# Nanobody variants against bacterial L-dopachrome isomerase

Target, bacterial L-dopachrome isomerase: MPYLKLNTNTPITDEKSSPLLAEMSQLMAKETGKSERYVMVELASGKPMLFGGSDKPLAYLECKSIGLSGAQARSLSTSLSRLLEKELSIPPDRVYIEFSNCPAELWGWNGSTFG

Starting nanobody, numbered sequentially along the chain: EVQLVESGGRLVRTGGSLRLSCAASGYISKFADMGWFRQAPGKEREVVAAIEGPIGDTWYADSVKGRFTISRDNAKNTVYLQMNSLKPEDTAVYYCARTREFQGLSTLPESYDYWGQGTQVTVSS

Predicted complex (target, then binder):
């Protein structure tokens, strides 16, 4: 039930996508202290995007979890930005991350909710 | 109000076995994570084992894998920690803990809303 989506204008080949998704999934499990079994990650690359009127490399991430804390968000902001700079050459100042703390009763799974 | 009461802590010899119990009272979500934590003198509280509600998946710290087993009896509202092959470094106050809602098998103490008062386990040479 941690969920991470990466949106970027940077093109990413299929060969590079799998290891990046694995790194994103492992990072989410580590930073949230949750089992990777419940982690879902998604990548959308090569999108038309602007930030500050510029199409230089950029990313927008959606990061959602049940019980996500401010401390976790601060830590994830650092670690996700480092991952994107290392793997995709995206400058940290061109990355937005929207964090959401979700109640269990509003997280659907297996035909019901976790609430 | 949820209350957790640990029992079973005592002095045991190295190589010995011990079973801790944690009885809960009050309403407990069937999805909540349940965990055992320990704190040795002068050290921070650390997670030992956890079990989650939906599937019953478990997690263990590397230091206890193969020696400790967490289990639950939902009918009795009780969580257990079976500790085998005990070592002096297992000496600590053991706490049971529980999240208010499902947290995905959380290993972080700050995710846990309810805590017992602790039971002392001492492992002698």
């Amino acid at each position: 039930m941690p969920y991470l989506k990466l949106n970027t204008n940077t093109p990413i080949t299929d060969e590079k996508s799998s290891p990046l998704l694995a790194e994103m999934s492992q990072l989410m499990a580590k930073e949230t202290g949750k089992s990777e079994r419940y982690v879902m990650v998604e990548l959308a690359s090569g999108k038309p995007m602007l930030f500050g009127g510029s199409d230089k490399p950029l990313a927008y991430l959606e990061c959602k979890s049940i019980g996500l804390s401010g401390a976790q968000a601060r830590s994830l902001s650092t670690s996700l930005s480092r991952l994107l700079e290392k793997e995709l050459s995206i400058p940290p100042d061109r990355v937005y991350i929207e964090f959401s703390n979700c109640p269990a009763e509003l997280w659907g799974w297996n035909g019901s909710t976790f609430g | 109000e949820v209350q957790l009461v640990e029992s079973g802590g005592r002095l045991v010899r190295t190589g010995g076995s011990l079973r801790l119990s944690c009885a809960a009272s009050g309403y407990i979500s069937k999805f909540a994570d349940m965990g055992w934590f320990r704190q040795a003198p002068g050290k921070e509280r650390e997670v030992v084992a956890a079990i989650e509600g939906p599937i019953g998946d478990t997690w263990y710290a590397d230091s206890v894998k193969g020696r400790f087993t967490i289990s639950r009896d939902n009918a009795k509202n009780t969580v257990y920690l079976q500790m085998n092959s005990l070592k002096p470094e297992d000496t600590a106050v053991y706490y049971c803990a529980r999240t208010r809602e499902f947290q995905g098998l959380s290993t972080l103490p700050e995710s846990y809303d309810y805590w017992g008062q602790g039971t002392q386990v001492t492992v002698s040479s």

All structures and binding outcomes here were predicted by computation, and none was measured.

## 1. Gln103Asp

Gln103Asp was predicted to bind more weakly than the starting baseline. In the nanobody's CDR3, Gln103 had made side-chain and backbone hydrogen bonds to target Lys34. The mutant could not be placed reliably. Aspartate's charge complements lysine, but its shorter side chain may have lacked the reach.

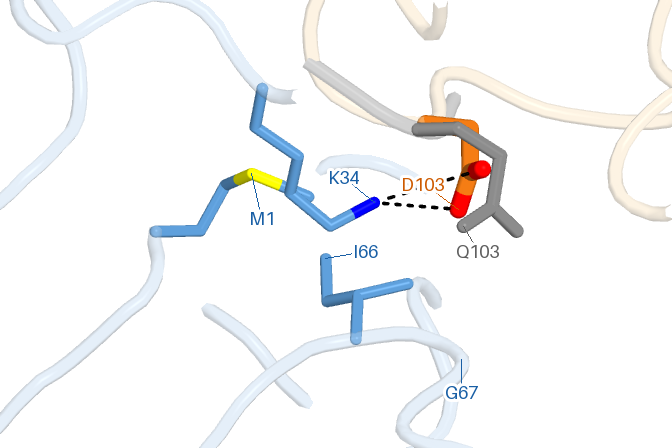
Gln103Asp, with the old side chain gray, the new one orange, and target Met1, Lys34, Ile66 and Gly67 blue. These views use one predicted model apiece and draw its polar contacts as dashes; the discussion ignores those that don't recur across predictions.

## 2. Gln103Leu + Leu105Thr

Gln103Leu + Leu105Thr weakened predicted binding, and the pose was uncertain. Leucine's side chain cannot hydrogen-bond to target Lys34, while threonine shortened the CDR3 residue that had rested against target Ser35. Their effects could not be separated.

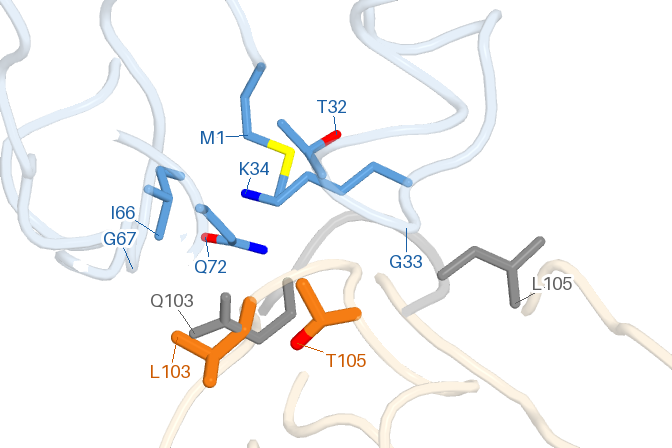
Gln103Leu + Leu105Thr beside target Thr32, Gly33, Lys34 and Ile66.

## 3. Gln103Trp

With Gln103Trp, the nanobody was expected to bind more weakly. No dependable pose emerged, but a rigid indole was plausibly a poor substitute for the flexible amide that had reached target Lys34.

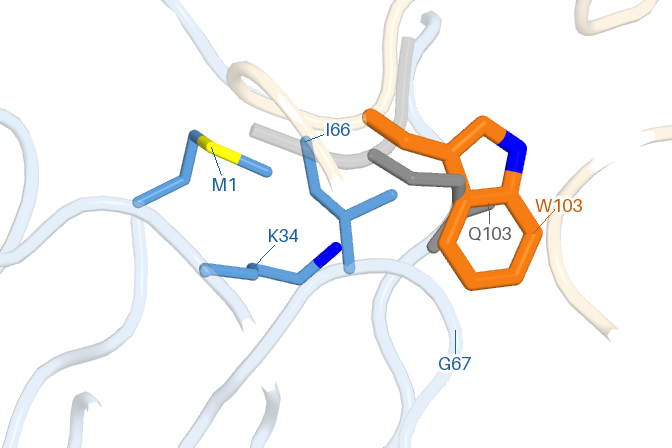
Gln103Trp near target Met1, Lys34, Ile66 and Gly67.

## 4. Gly104His + Leu105Ser

Gly104His + Leu105Ser gave weaker computed binding, without a clear placement. Both original CDR3 residues had met target Ser35, glycine through a backbone hydrogen bond and leucine through packing. Histidine may have crowded this close approach, though it was not tested alone.

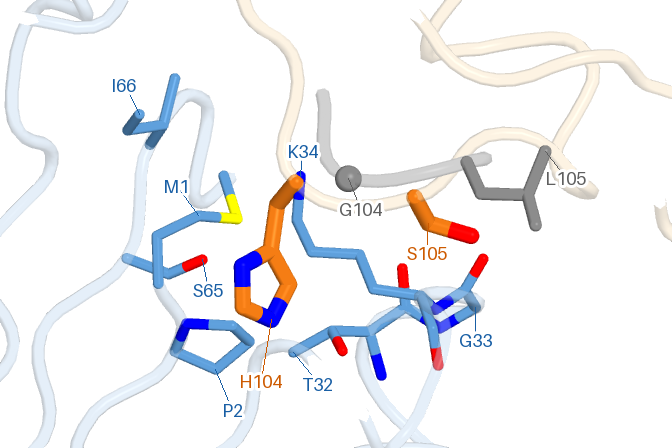
Gly104His + Leu105Ser laid onto the baseline pose, near target Met1, Gly33 and Lys34.

## 5. Leu105Trp

The Leu105Trp mutant was modelled as binding more weakly. Its contacts were unresolved, so crowding where leucine had lain against target Ser35 was only a possible explanation.

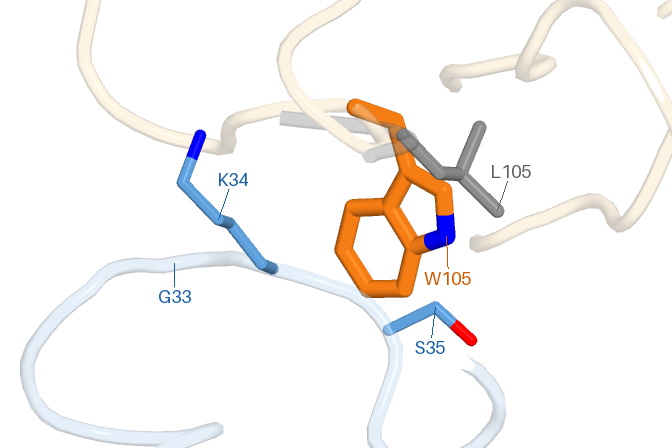
Leu105Trp alongside target Gly33, Lys34 and Ser35.

## 6. Glu101Ser + Gln103Tyr

For Glu101Ser + Gln103Tyr, the prediction was weaker binding. The pair replaced CDR3 side chains that had packed against target Ala104 and hydrogen-bonded to target Lys34. No trustworthy pose was found, and either change could have been responsible.

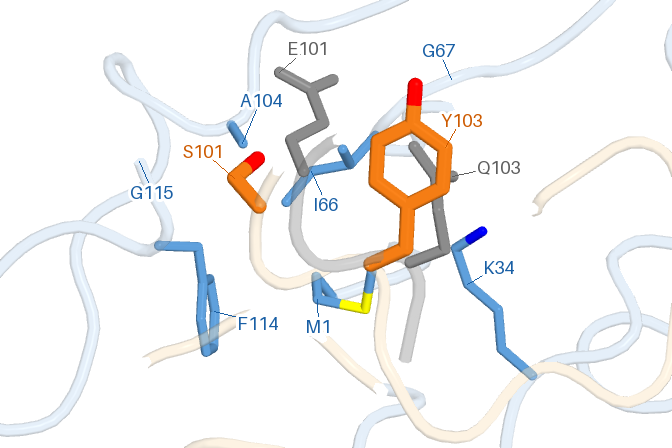
Glu101Ser + Gln103Tyr with target Lys34, Ala104 and Phe114.

## 7. Asp57Glu + Leu105Gly

Asp57Glu + Leu105Gly was predicted to bind much more tightly and became the baseline. In CDR2, Glu57 kept aspartate's packing and salt bridge with target Arg37. Gly105 gave up leucine's contact with target Ser35 and only grazed Gly33. The longer acid may have reached Arg37 more comfortably, or glycine may have relieved strain in CDR3, but neither mutation was isolated.

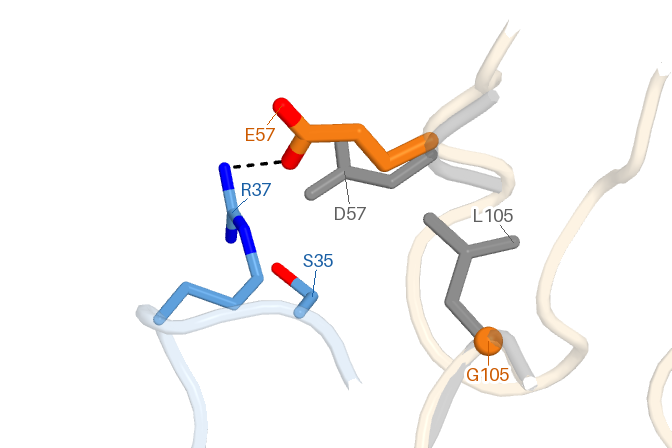
Asp57Glu + Leu105Gly with target Ser35 and Arg37.

## 8. Gly104Met + Leu108Ile

Predicted binding was far weaker with Gly104Met + Leu108Ile, and no reliable complex emerged. In the baseline, Gly104 had bonded to the backbone of target Ser35, and CDR3's Leu108 had covered target Thr32 and Gly33. Methionine's bulk or isoleucine's branching near the backbone could have disturbed that fit.

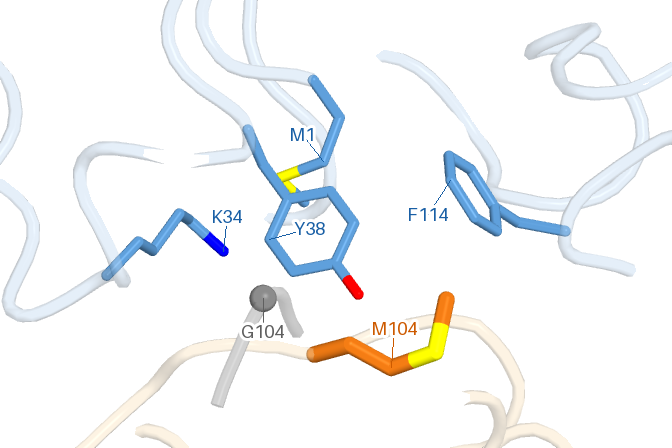
Gly104Met superimposed on the baseline pose, among target Met1, Lys34, Tyr38 and Phe114.

## 9. Ile55Trp + Leu108Tyr

Ile55Trp + Leu108Tyr was expected to bind much more weakly. Large aromatics replaced both CDR2's Ile55, which had touched target Trp109, and Leu108 over target Thr32 and Gly33. The pose was too uncertain to show which was poorly accommodated.

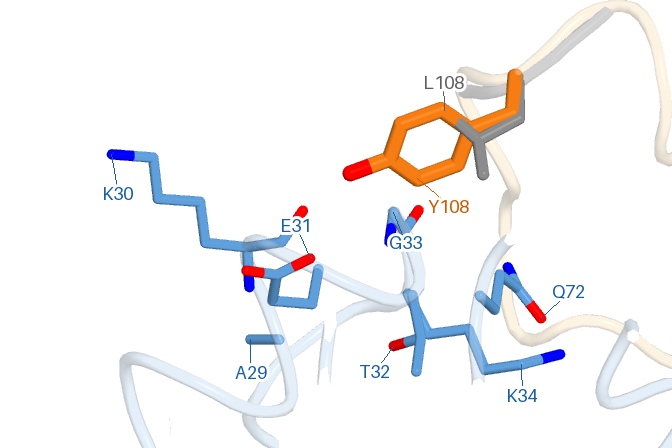
Leu108Tyr laid onto the baseline pose, beside target residues Ala29 to Lys34 and Gln72.

## 10. Ser106Pro

Ser106Pro sharply weakened computed binding and left the pose unsettled. Ser106 had only brushed target Thr32 and Gly33, so its contacts explained little. Proline restricts the backbone and lacks an amide hydrogen, which may have distorted CDR3.

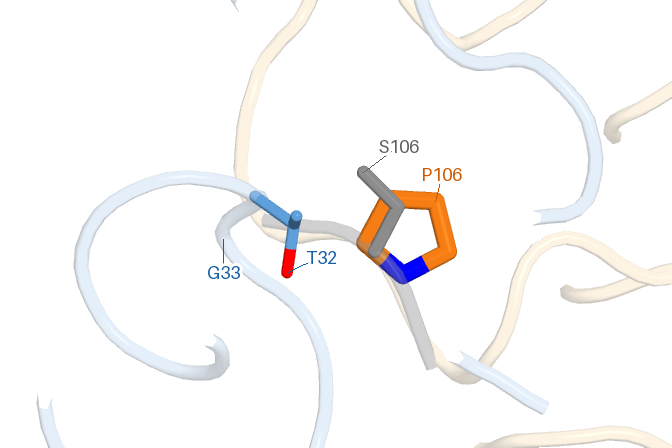
Ser106Pro next to target Thr32 and Gly33.

## 11. Phe31Tyr

Phe31Tyr left predicted binding about the same and was not kept. Either ring at this CDR1 position lay against target Phe114, and the added hydroxyl found no evident partner.

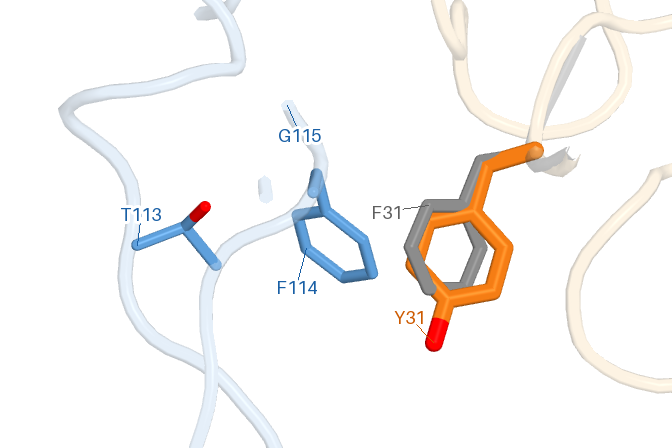
Phe31Tyr beside target Thr113, Phe114 and Gly115.

## 12. Glu52Asp

Glu52Asp was modelled as binding more tightly and was carried forward. At this CDR2 position, both acids hydrogen-bonded to target Tyr38 and packed against it, so the contacts did not explain the gain. The shorter side chain may have held the same bond with less loss of flexibility.

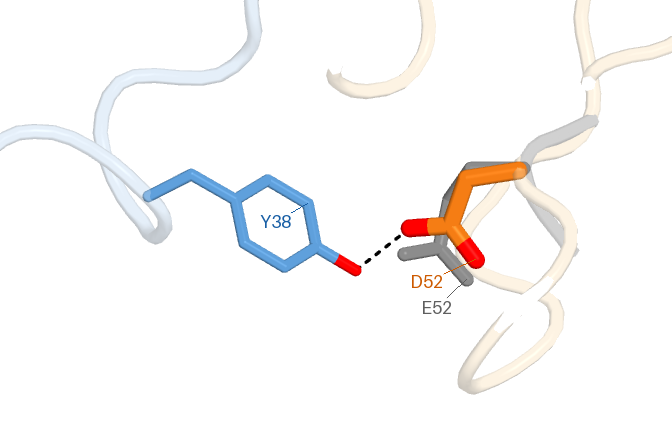
Glu52Asp with target Tyr38.

## 13. Gly104Gln

The Gly104Gln mutant was predicted to bind far more weakly. Glutamine preserved the backbone bond to target Ser35, hydrogen-bonded to Lys34, and packed against Met1, Pro2, Lys34, Tyr38 and Ile66. However, the nanobody's neighbouring Gln103 lost its backbone hydrogen bond to target Lys34. Making room for a side chain probably shifted the loop, at a cost the added contacts did not repay.

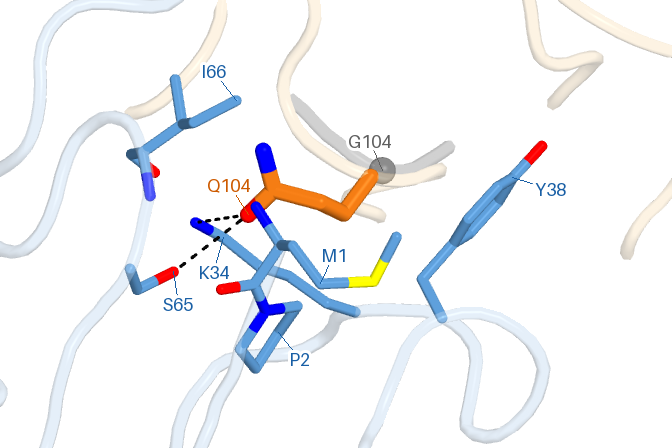
Gly104Gln among target Met1, Pro2, Lys34, Tyr38 and Ile66.

## 14. Phe31Asn + Leu108Phe

Phe31Asn + Leu108Phe tightened predicted binding, and both mutations joined the baseline. Asn31 stayed against target Phe114 and added hydrogen bonds to the backbone of Phe114 and Gly115, which a phenyl ring cannot make. Phe108 retained leucine's contacts with target Thr32 and Gly33 and extended to Glu31. The polar bonds, the broader packing or both could have helped.

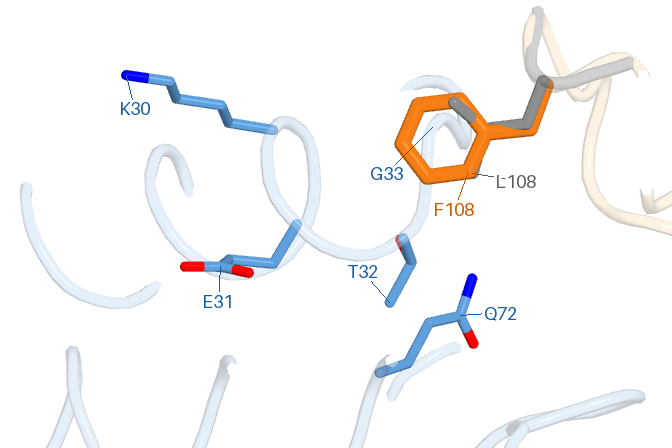
Leu108Phe beside target residues Lys30 to Gly33 and Gln72.

## 15. Asn31Gly + Phe108Ser

With Asn31Gly + Phe108Ser, binding was computed to be much weaker, and the nanobody had no convincing placement. Glycine removed the amide that had bonded to the target's C-terminal backbone, and serine removed the ring covering target Glu31 to Gly33. At least one of these positions probably helped anchor the binder.

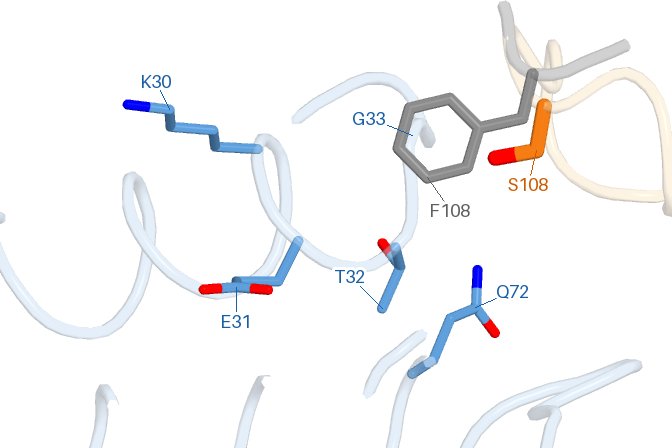
Phe108Ser near target residues Lys30 to Gly33 and Gln72.

## 16. Asp52Asn

Asp52Asn was expected to bind far more weakly. Asparagine still hydrogen-bonded to target Tyr38 but no longer packed against it. Because the two side chains are similar in size, the result suggested that charge mattered, perhaps because a carboxylate accepts a stronger hydrogen bond from tyrosine.

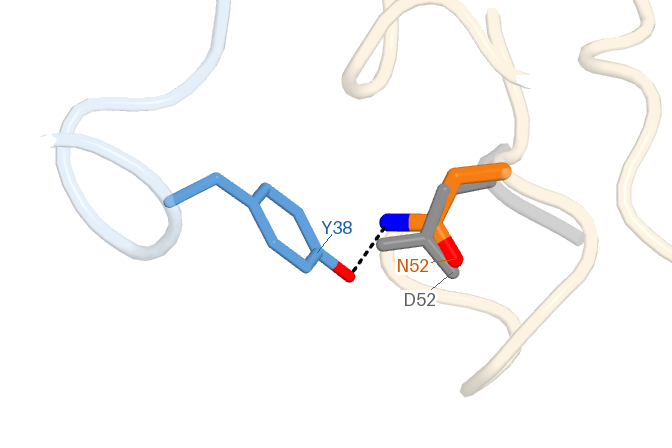
Asp52Asn next to target Tyr38.

## 17. Pro54His + Gly104Ser

Pro54His + Gly104Ser greatly weakened modelled binding. In CDR2, His54 kept proline's contact with target Phe114 and added Trp109. Ser104 pressed against target Met1, Lys34 and Tyr38 but lacked the backbone bond to Ser35.

Elsewhere in the nanobody, Phe108 gained contact with target Gln72, while Asn31 and Asp52 lost their packing against target Phe114 and Tyr38, respectively. Gln103 also lost its backbone bond to target Lys34. These scattered changes suggested a shifted interface, attributable to neither mutation alone.

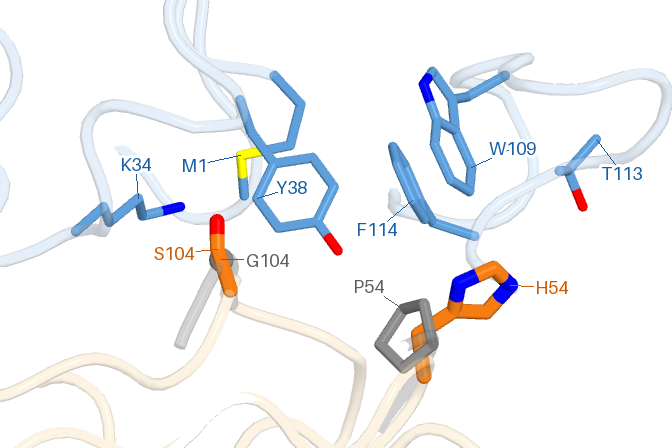
Pro54His + Gly104Ser with target Met1, Lys34, Tyr38, Trp109 and Phe114.

## The final design and what the predictions favor

Mutant 14 was the best overall and was predicted to bind much more tightly than the start, with a confidently modelled interface. It carried Phe31Asn + Glu52Asp + Asp57Glu + Leu105Gly + Leu108Phe.

Final nanobody: EVQLVESGGRLVRTGGSLRLSCAASGYISKNADMGWFRQAPGKEREVVAAIDGPIGETWYADSVKGRFTISRDNAKNTVYLQMNSLKPEDTAVYYCARTREFQGGSTFPESYDYWGQGTQVTVSS

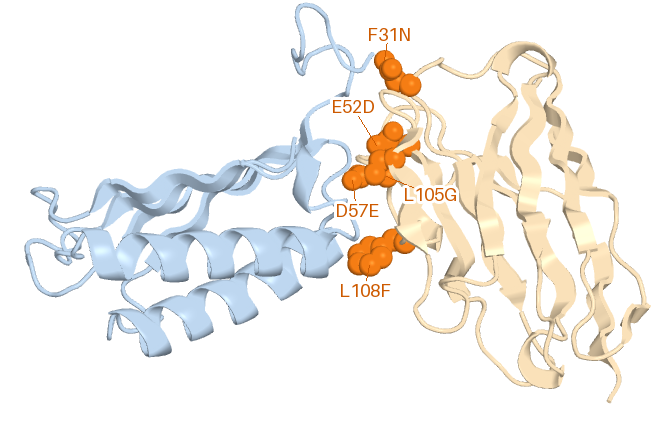
The final complex, with the target pale blue, the nanobody pale orange and the side chains that differ from the start as orange spheres.

The predictions favored a CDR3 lying close along the target's Gly33 to Ser35 loop, held by hydrogen bonds from nanobody Gln103, Gly104 and Thr107. Glutamine was preferred at 103 and glycine at 104. Nanobody Glu101 met target Ala104, and Phe102, never varied, packed against target Met1, Tyr38 and Phe114.

In CDR2, the preference was for a short acid at 52 facing target Tyr38, while Pro54 and Ile55 supplied packing against target Phe114 and Arg37. Other choices were favored only as pairs. Glu57, salt-bridged to target Arg37 and hydrogen-bonded to Ser35 in the final model, came with glycine at 105. An amide at 31 for the target's C-terminal backbone came with a phenyl ring at 108 over target Glu31 to Gly33.

The predictions argued against replacing Gln103, adding a side chain at 104, placing tryptophan at 105 or proline at 106, neutralizing Asp52, or trimming 31 and 108 together. Extra contacts were not favored when they came at the expense of CDR3's backbone hydrogen bonds.